Q: A tryptophan on a strand, flanked by proline-rich loops, marks this site on the probable acetyltransferase YjgM. The target sequence is: MIIIREIQQKDNQVIAKIVRNVLMEFGAPKVGTAYADPQLDFLFETYQNPKTKYFIVQKNENIIGGAGIAPLENEANTICELQKMYFLPEARGLGIGLQLMNKCLTIAKNFGYEKCYLETMPYMEAAQKLYKKVGFEYLCEPMGNTGHTSCPVWMIKHLTIDNK

The starting design, a helical minibinder of 88 residues, is: MGYMERELRRHYRIQRRRMGNTASKRDQLDFEFLYEFMLKSVRAYEEGKASARRLMEAFERLLNFAEASGNKELAALIRSAIRALRRA

Structure prediction before any mutation:
Amino acid sequence: MIIIREIQQKDNQVIAKIVRNVLMEFGAPKVGTAYADPQLDFLFETYQNPKTKYFIVQKNENIIGGAGIAPLENEANTICELQKMYFLPEARGLGIGLQLMNKCLTIAKNFGYEKCYLETMPYMEAAQKLYKKVGFEYLCEPMGNTGHTSCPVWMIKHLTIDNK
Amino acid sequence: MGYMERELRRHYRIQRRRMGNTASKRDQLDFEFLYEFMLKSVRAYEEGKASARRLMEAFERLLNFAEASGNKELAALIRSAIRALRRA
């Protein structure tokens, strides 16, 4: 049974390990990516602020991935960032990524955000396909101050534009 | 074709030849992906849709990625684009 729930403090060690393992699986640099983020070991605490949310994906009792929404640093209050969206291999190809993405985007709209931004890597092909499917478009330059200086792919979605 | 696009295409051909088929499949894919991205960025700049400052910031992020990844031909391509932009 697959469930999506809000992060709890007990999840901190497991979700941090998942994020680091997925980044290493893809050969991402440790510096300039989420791998070295100071908040990575404290995601529960990080997402206790206003207009933030982090979701855990759980299969039975096992955490298999997650994703979150927070304000984009150094930008207007109407712009959020999709953060730390990663899944173990066993969670991929099952439509779970789309379900979690839709949940994140719905919460972002409910918080009053008008745009959602993300940073990723060229070789994160499945993730980019999902982002394009839900209406993210590539940017020619980075926004905000994410600290992810080794992430050369930037995308944005307008949350206030209805799809027809 | 503007100056920046001509320079980017010229250096792409040089670095693609140097890379050959002996580079890892990952390095080859990243090289092609980011070259296409750089082309779009250069065209936006030459169409007046992006400033030289914004283009330089994008190139510097791409260079950080290439250096962190050990992709020497990609790093050289990006450095050549940075040099060309400074002269433009």
């Amino acid at each position: 049974m697959i469930i999506i729930r809000e992060i709890q403090q007990k999840d901190n060690q497991v979700i941090a390990k998942i994020v680091r393992n997925v980044l290493m699986e893809f050969g991402a640099p440790k510096v300039g990516t989420a791998y070295a983020d100071p908040q990575l070991d404290f995601l529960f605490e990080t997402y206790q602020n206003p207009k933030t949310k982090y979701f855990i994906v759980q299969k039975n009792e096992n955490i298999i991935g997650g994703a979150g929404i927070a304000p984009l640093e150094n930008e207007a209050n109407t712009i959020c960032e999709l953060q730390k969206m990663y899944f173990l291999p066993e969670a991929r190809g099952l439509g779970i990524g789309l379900q979690l993405m839709n949940k994140c985007l719905t919460i972002a709209k409910n918080f009053g955000y008008e745009k959602c931004y993300l940073e990723t890597m060229p070789y994160m092909e499945a993730a980019q396909k999902l982002y394009k499917k839900v209406g993210f478009e590539y940017l020619c330059e980075p926004m905000g101050n994410t600290g992810h200086t080794s992430c050369p792919v930037w995308m944005i979605k307008h949350l206030t534009i209805d799809n027809k | 074709m503007g100056y920046m696009e001509r320079e980017l295409r010229r250096h792409y051909r040089i670095q693609r030849r140097r890379m050959g088929n002996t580079a890892s499949k990952r390095d080859q894919l990243d090289f092609e992906f980011l070259y296409e991205f750089m082309l779009k960025s250069v065209r936006a700049y030459e169409e007046g849709k992006a400033s030289a400052r914004r283009l330089m910031e994008a190139f510097e992020r791409l260079l950080n990625f290439a250096e962190a990844s050990g992709n020497k031909e990609l790093a050289a391509l990006i450095r050549s684009a940075i040099r060309a932009l400074r002269r433009a």

What kind of evidence describes this pair?

A: Every structure and every effect on binding discussed here is computed, not measured. Each mutant is made from the best design so far, the incumbent, and compared with it.

Q: True or false: Arg61Glu makes this a weaker binder.

A: True, it is predicted to be far weaker. Arg61, on binder helix 3, forms a salt bridge with target Glu119 and lies against Pro142, Thr149 and Trp154. The mutant has no reliable placement, plausibly because glutamate turns that attraction into repulsion.

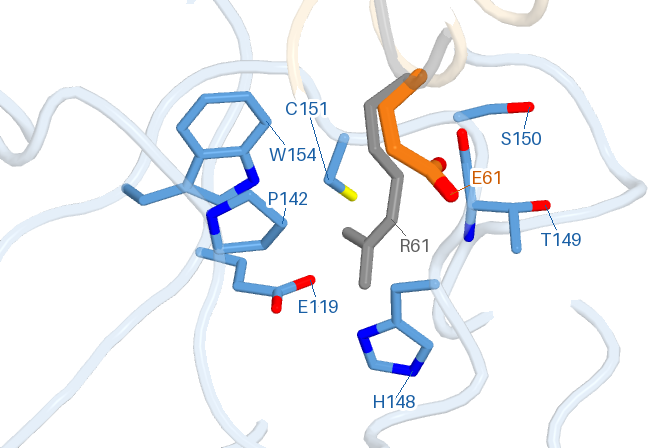
Arg61Glu is overlaid on the earlier pose, with the old side chain gray, the new one orange and target residues, including Glu119 and Trp154, blue. Throughout, dashed lines are the polar contacts of just the one model drawn; the text goes by what most predictions agree on, which may be fewer bonds.

Q: How does Leu34Met compare with the incumbent?

A: It is expected to underperform badly. Leu34, on binder helix 2, nestles against target Pro122 and Pro152. With methionine the binding arrangement becomes uncertain, suggesting that leucine's branched shape matters as well as its hydrophobicity.

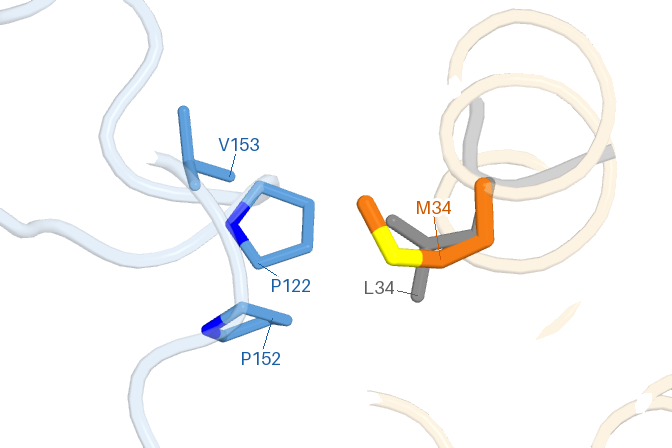
Leu34Met is shown with target Pro122, Pro152 and Val153.

Q: Consider Phe33Thr. Does it raise, lower or preserve binding?

A: It lowers predicted binding sharply. Phe33, on binder helix 2, touches target Pro122, Gln128, Tyr138 and Val153. Threonine is probably too small to span that patch, and no convincing complex emerges.

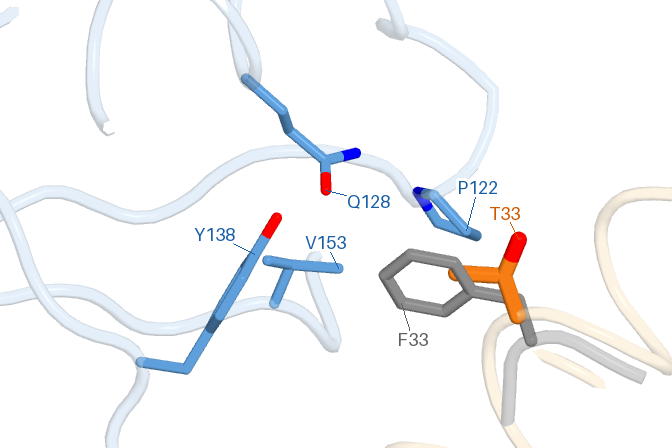
Phe33Thr is shown with target Pro122, Gln128, Tyr138 and Val153.

Q: Suppose Phe65Gln is introduced. What happens?

A: Modelled binding weakens greatly. Phe65, on binder helix 3, rests on target Met121, Pro122, Tyr123 and Pro152. A polar amide likely suits this largely nonpolar surface poorly, and the mutant cannot be placed with confidence.

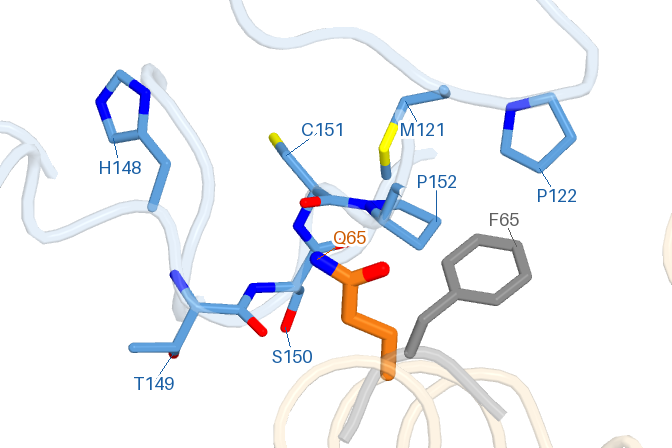
Phe65Gln is overlaid on the earlier pose near target Met121, Pro122 and Pro152.

Q: Should Glu57Arg be avoided?

A: No, it greatly boosts predicted binding, and this mutant becomes the incumbent. Glu57, on binder helix 3, has no steady partner, whereas arginine forms a salt bridge with target Glu141. Reversing the charge beside that acid probably explains the gain. Binder Leu29 also picks up contact with target Tyr123.

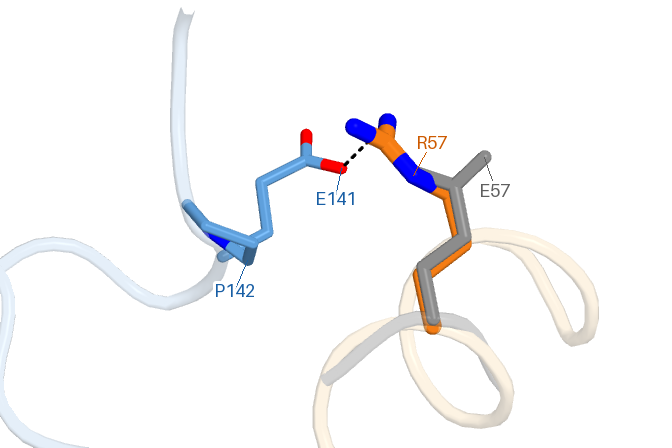
Glu57Arg is shown with target Glu141 and Pro142.

Q: Which better describes Arg61Gln: stronger than the incumbent, or weaker?

A: Much weaker, by prediction. Glutamine still touches target Pro142 and Trp154, but loses the Glu119 salt bridge, the Thr149 contact and a hydrogen bond that the incumbent's arginine makes to the Cys151 backbone. Binder Asn64 also loses its bond to the backbone of target Thr149. A neutral polar side chain is apparently not enough.

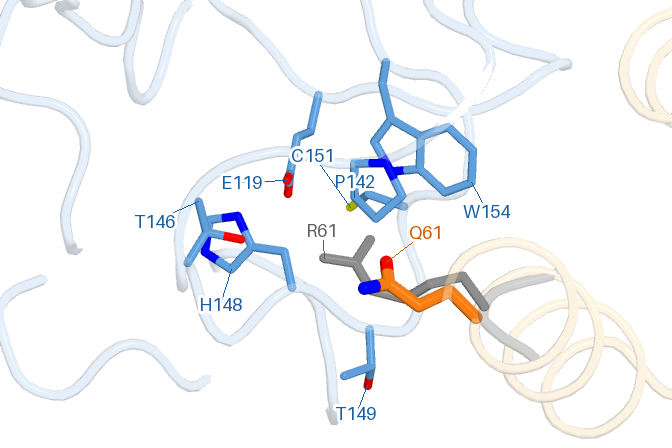
Arg61Gln is shown with target Glu119, Pro142, Thr149, Cys151 and Trp154.

Q: True or false: Leu62Lys weakens binding.

A: False, predicted binding strengthens, and the substitution is carried forward. Leu62, on binder helix 3, touches target Pro152 and Trp154, while lysine keeps only Pro152. Binder Phe37 gains contact with target Tyr138, and binder Ala58 with target Glu141, but binder Leu29 leaves target Pro122, Tyr123 and Glu125. These mixed changes do not clearly explain the improvement.

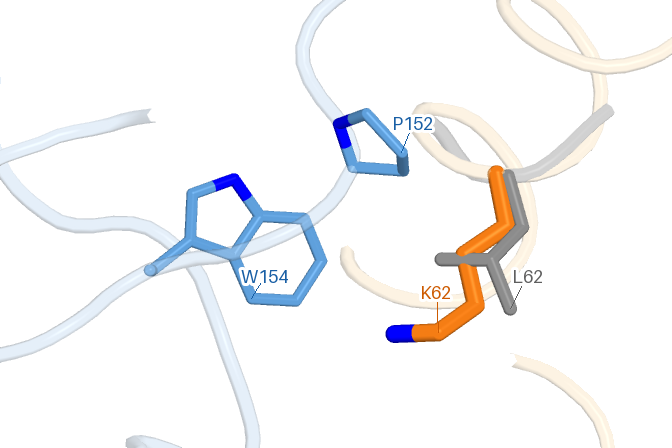
Leu62Lys is shown with target Pro152 and Trp154.

Q: How does Arg54His measure up against the incumbent?

A: It is predicted to underperform. On binder helix 3, histidine still leans on target Glu141 but lacks arginine's salt bridge to it. Being shorter and mostly uncharged, it is probably a poorer partner for the acid.

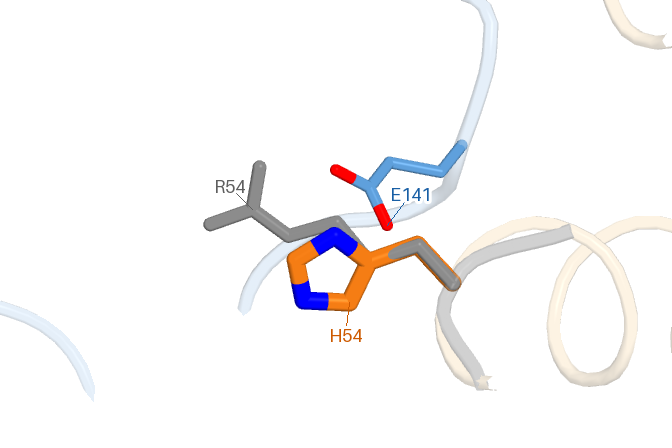
Arg54His is shown with target Glu141.

Q: Does Phe65Tyr raise, lower or preserve binding?

A: It lowers computed binding. Tyrosine keeps phenylalanine's partners and adds target Ser150. Binder Leu29 regains target Tyr123, while binder Lys62 loses target Pro152. Taken with the glutamine result, this suggests that added polarity is unwelcome here, even with the ring intact.

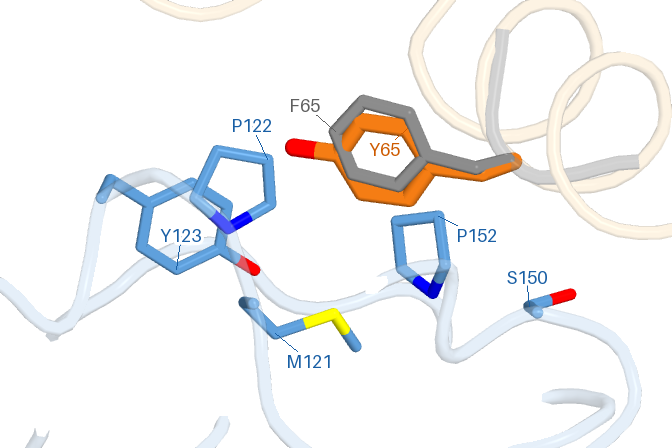
Phe65Tyr is shown with target Met121, Pro122, Tyr123, Ser150 and Pro152.

Q: Suppose the binder carries Phe33Tyr. What happens to binding?

A: It is expected to fall steeply. Tyrosine hydrogen-bonds to target Gln128 and Tyr138 and stays against Pro122, but no longer packs with Tyr138 or Val153. Binder Phe37 reaches target Val153, and binder Lys62 bonds to the backbone of target Pro152. The new contacts apparently cannot make up for phenylalanine's nonpolar fit.

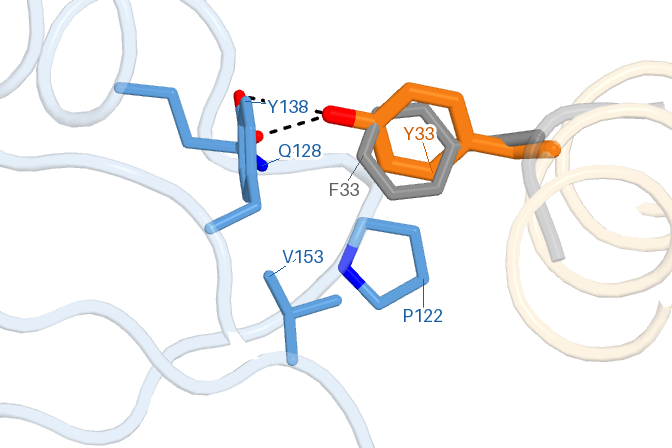
Phe33Tyr is shown with target Pro122, Gln128, Tyr138 and Val153.

Q: Should Asp30Asn be avoided?

A: Yes, predicted binding drops. Either side chain on binder helix 2 touches target Pro122, and binder Leu29 gains target Tyr123. The lost negative charge may matter, but the contacts do not show why.

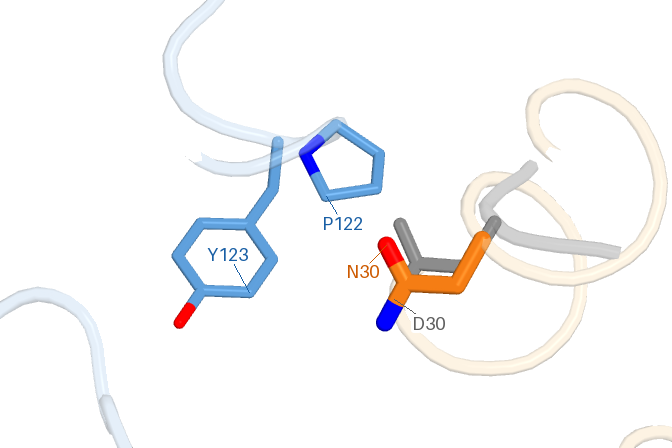
Asp30Asn is shown with target Pro122 and Tyr123.

Q: Is the Tyr45Phe mutant a stronger binder or a weaker one?

A: Neither, it is predicted to bind about equally, so the incumbent stays. This position on binder helix 2 makes no lasting target contact with or without the hydroxyl.

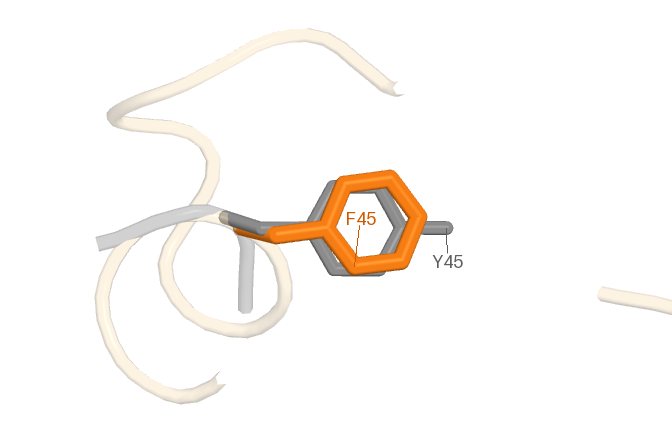
Tyr45Phe is shown with no target residue close enough to draw.

Q: True or false: Arg26Leu makes the binder weaker.

A: True, and the predicted loss is large. Arg26, on binder helix 2, hydrogen-bonds to the backbone of target Phe26 and lies against target Tyr123. Leucine keeps the Tyr123 contact, joined by binder Leu29, but its side chain cannot donate a hydrogen bond, which probably accounts for the loss.

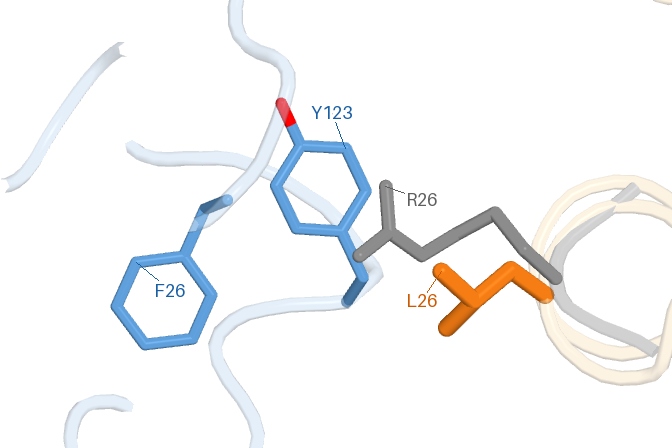
Arg26Leu is shown with target Phe26 and Tyr123.

Q: How does Arg17Ala compare with the incumbent?

A: It is expected to roughly match it, and is not carried forward. Neither arginine nor alanine at this position on binder helix 1 steadily engages the target.

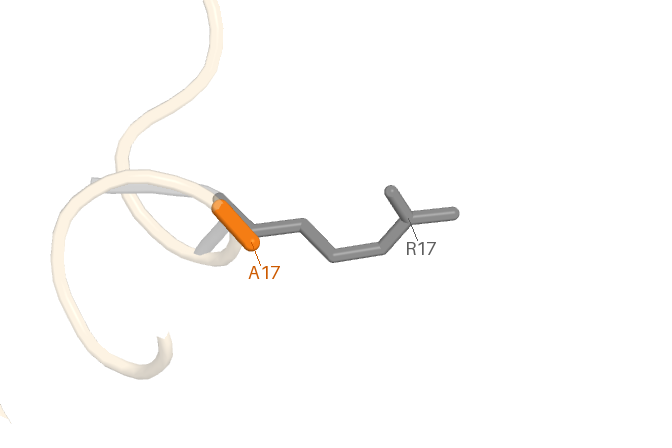
Arg17Ala is shown with no target residue close enough to draw.

Q: Consider Ala50Leu. Does binding rise, fall or hold?

A: Predicted binding rises, making this mutant the incumbent. Ala50, in a binder loop, has no steady target contact, whereas leucine reaches target Glu141, plausibly covering the nonpolar part of its side chain. Binder Ala58 loses that same partner, while binder Lys62 gains contact with target Trp154 and a hydrogen bond to the Pro152 backbone, so the benefit may be partly indirect.

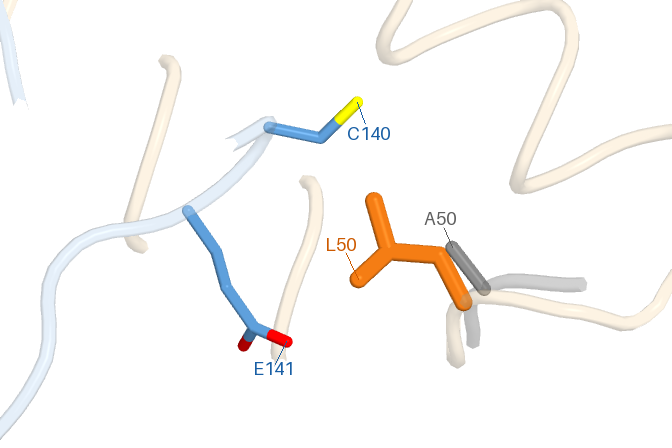
Ala50Leu is shown with target Cys140 and Glu141.

Q: Suppose Arg61Asp is introduced. What follows?

A: Modelled binding weakens severely. Aspartate retains only target Trp154, giving up the Glu119 salt bridge and the contacts with Pro142 and Thr149. Binder Lys62 also loses target Trp154. As with glutamate and glutamine, the likely problem is the absence of arginine's reach and positive charge.

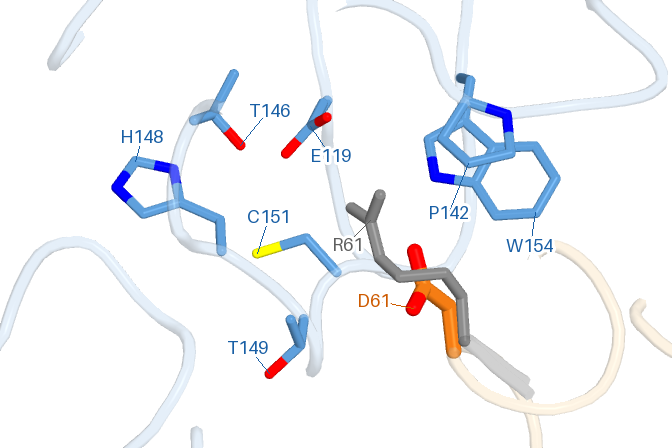
Arg61Asp is shown with target Glu119, Pro142, Thr149 and Trp154.

Q: Should Lys62Glu be avoided?

A: Yes, predicted binding drops sharply. Binder Lys62 touches target Pro152 and Trp154 and hydrogen-bonds to the Pro152 backbone, while the mutant finds no dependable placement. Leucine supports a complex without that bond, so glutamate's negative charge and shorter nonpolar stem are the likelier culprits.

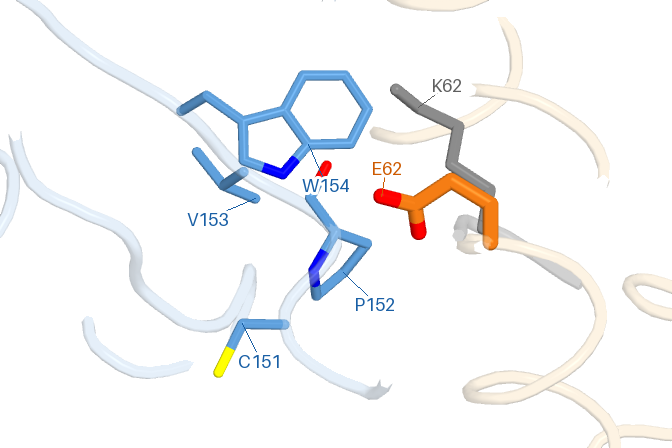
Lys62Glu is overlaid on the earlier pose near target Pro152 and Trp154.

Q: Which design comes out best overall?

A: The one combining Glu57Arg, Leu62Lys and Ala50Leu. Its sequence is: MGYMERELRRHYRIQRRRMGNTASKRDQLDFEFLYEFMLKSVRAYEEGKLSARRLMRAFERKLNFAEASGNKELAALIRSAIRALRRA

It is predicted to bind far better than the start, with a confidently modelled interface. In this complex, binder Arg57 lies against target Pro142 and bonds to the Gly144 backbone, leaving the salt bridge with target Glu141 to binder Arg54.

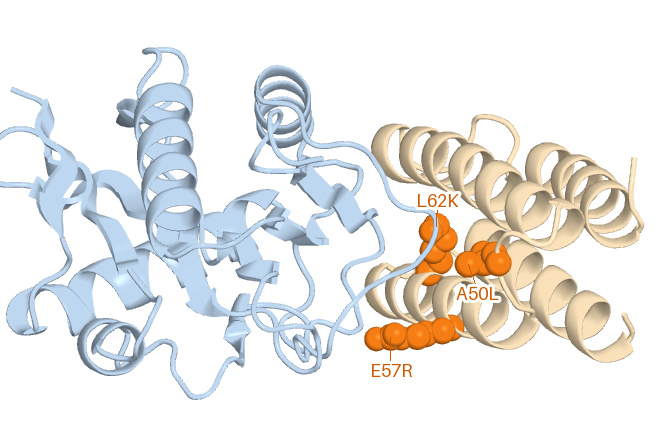
The whole final complex is shown with the target pale blue, the binder pale orange and side chains that differ from the start as orange spheres.

Q: So what does this target want from a binder?

A: The predictions favor a nonpolar center on binder helices 2 and 3, with Phe33, Leu34 and Phe65 covering the surface around target Pro122 and Pro152. The fit appears exacting, since even tyrosine for either phenylalanine, or methionine for the leucine, fares worse.

Around that center they favor long, positive binder side chains: Arg61 for target Glu119, Arg54 and Arg57 for the target's Glu141 loop, Lys62 beside target Pro152 and Trp154, and Arg26 for the backbone of target Phe26. They also prefer leucine to alanine at binder position 50 and aspartate to asparagine at 30, while the substitutions at 17 and 45 matter little. They argue against acids at binder positions 57, 61 and 62, against giving up the arginines' polar contacts, and against trading close nonpolar packing for extra hydrogen bonds.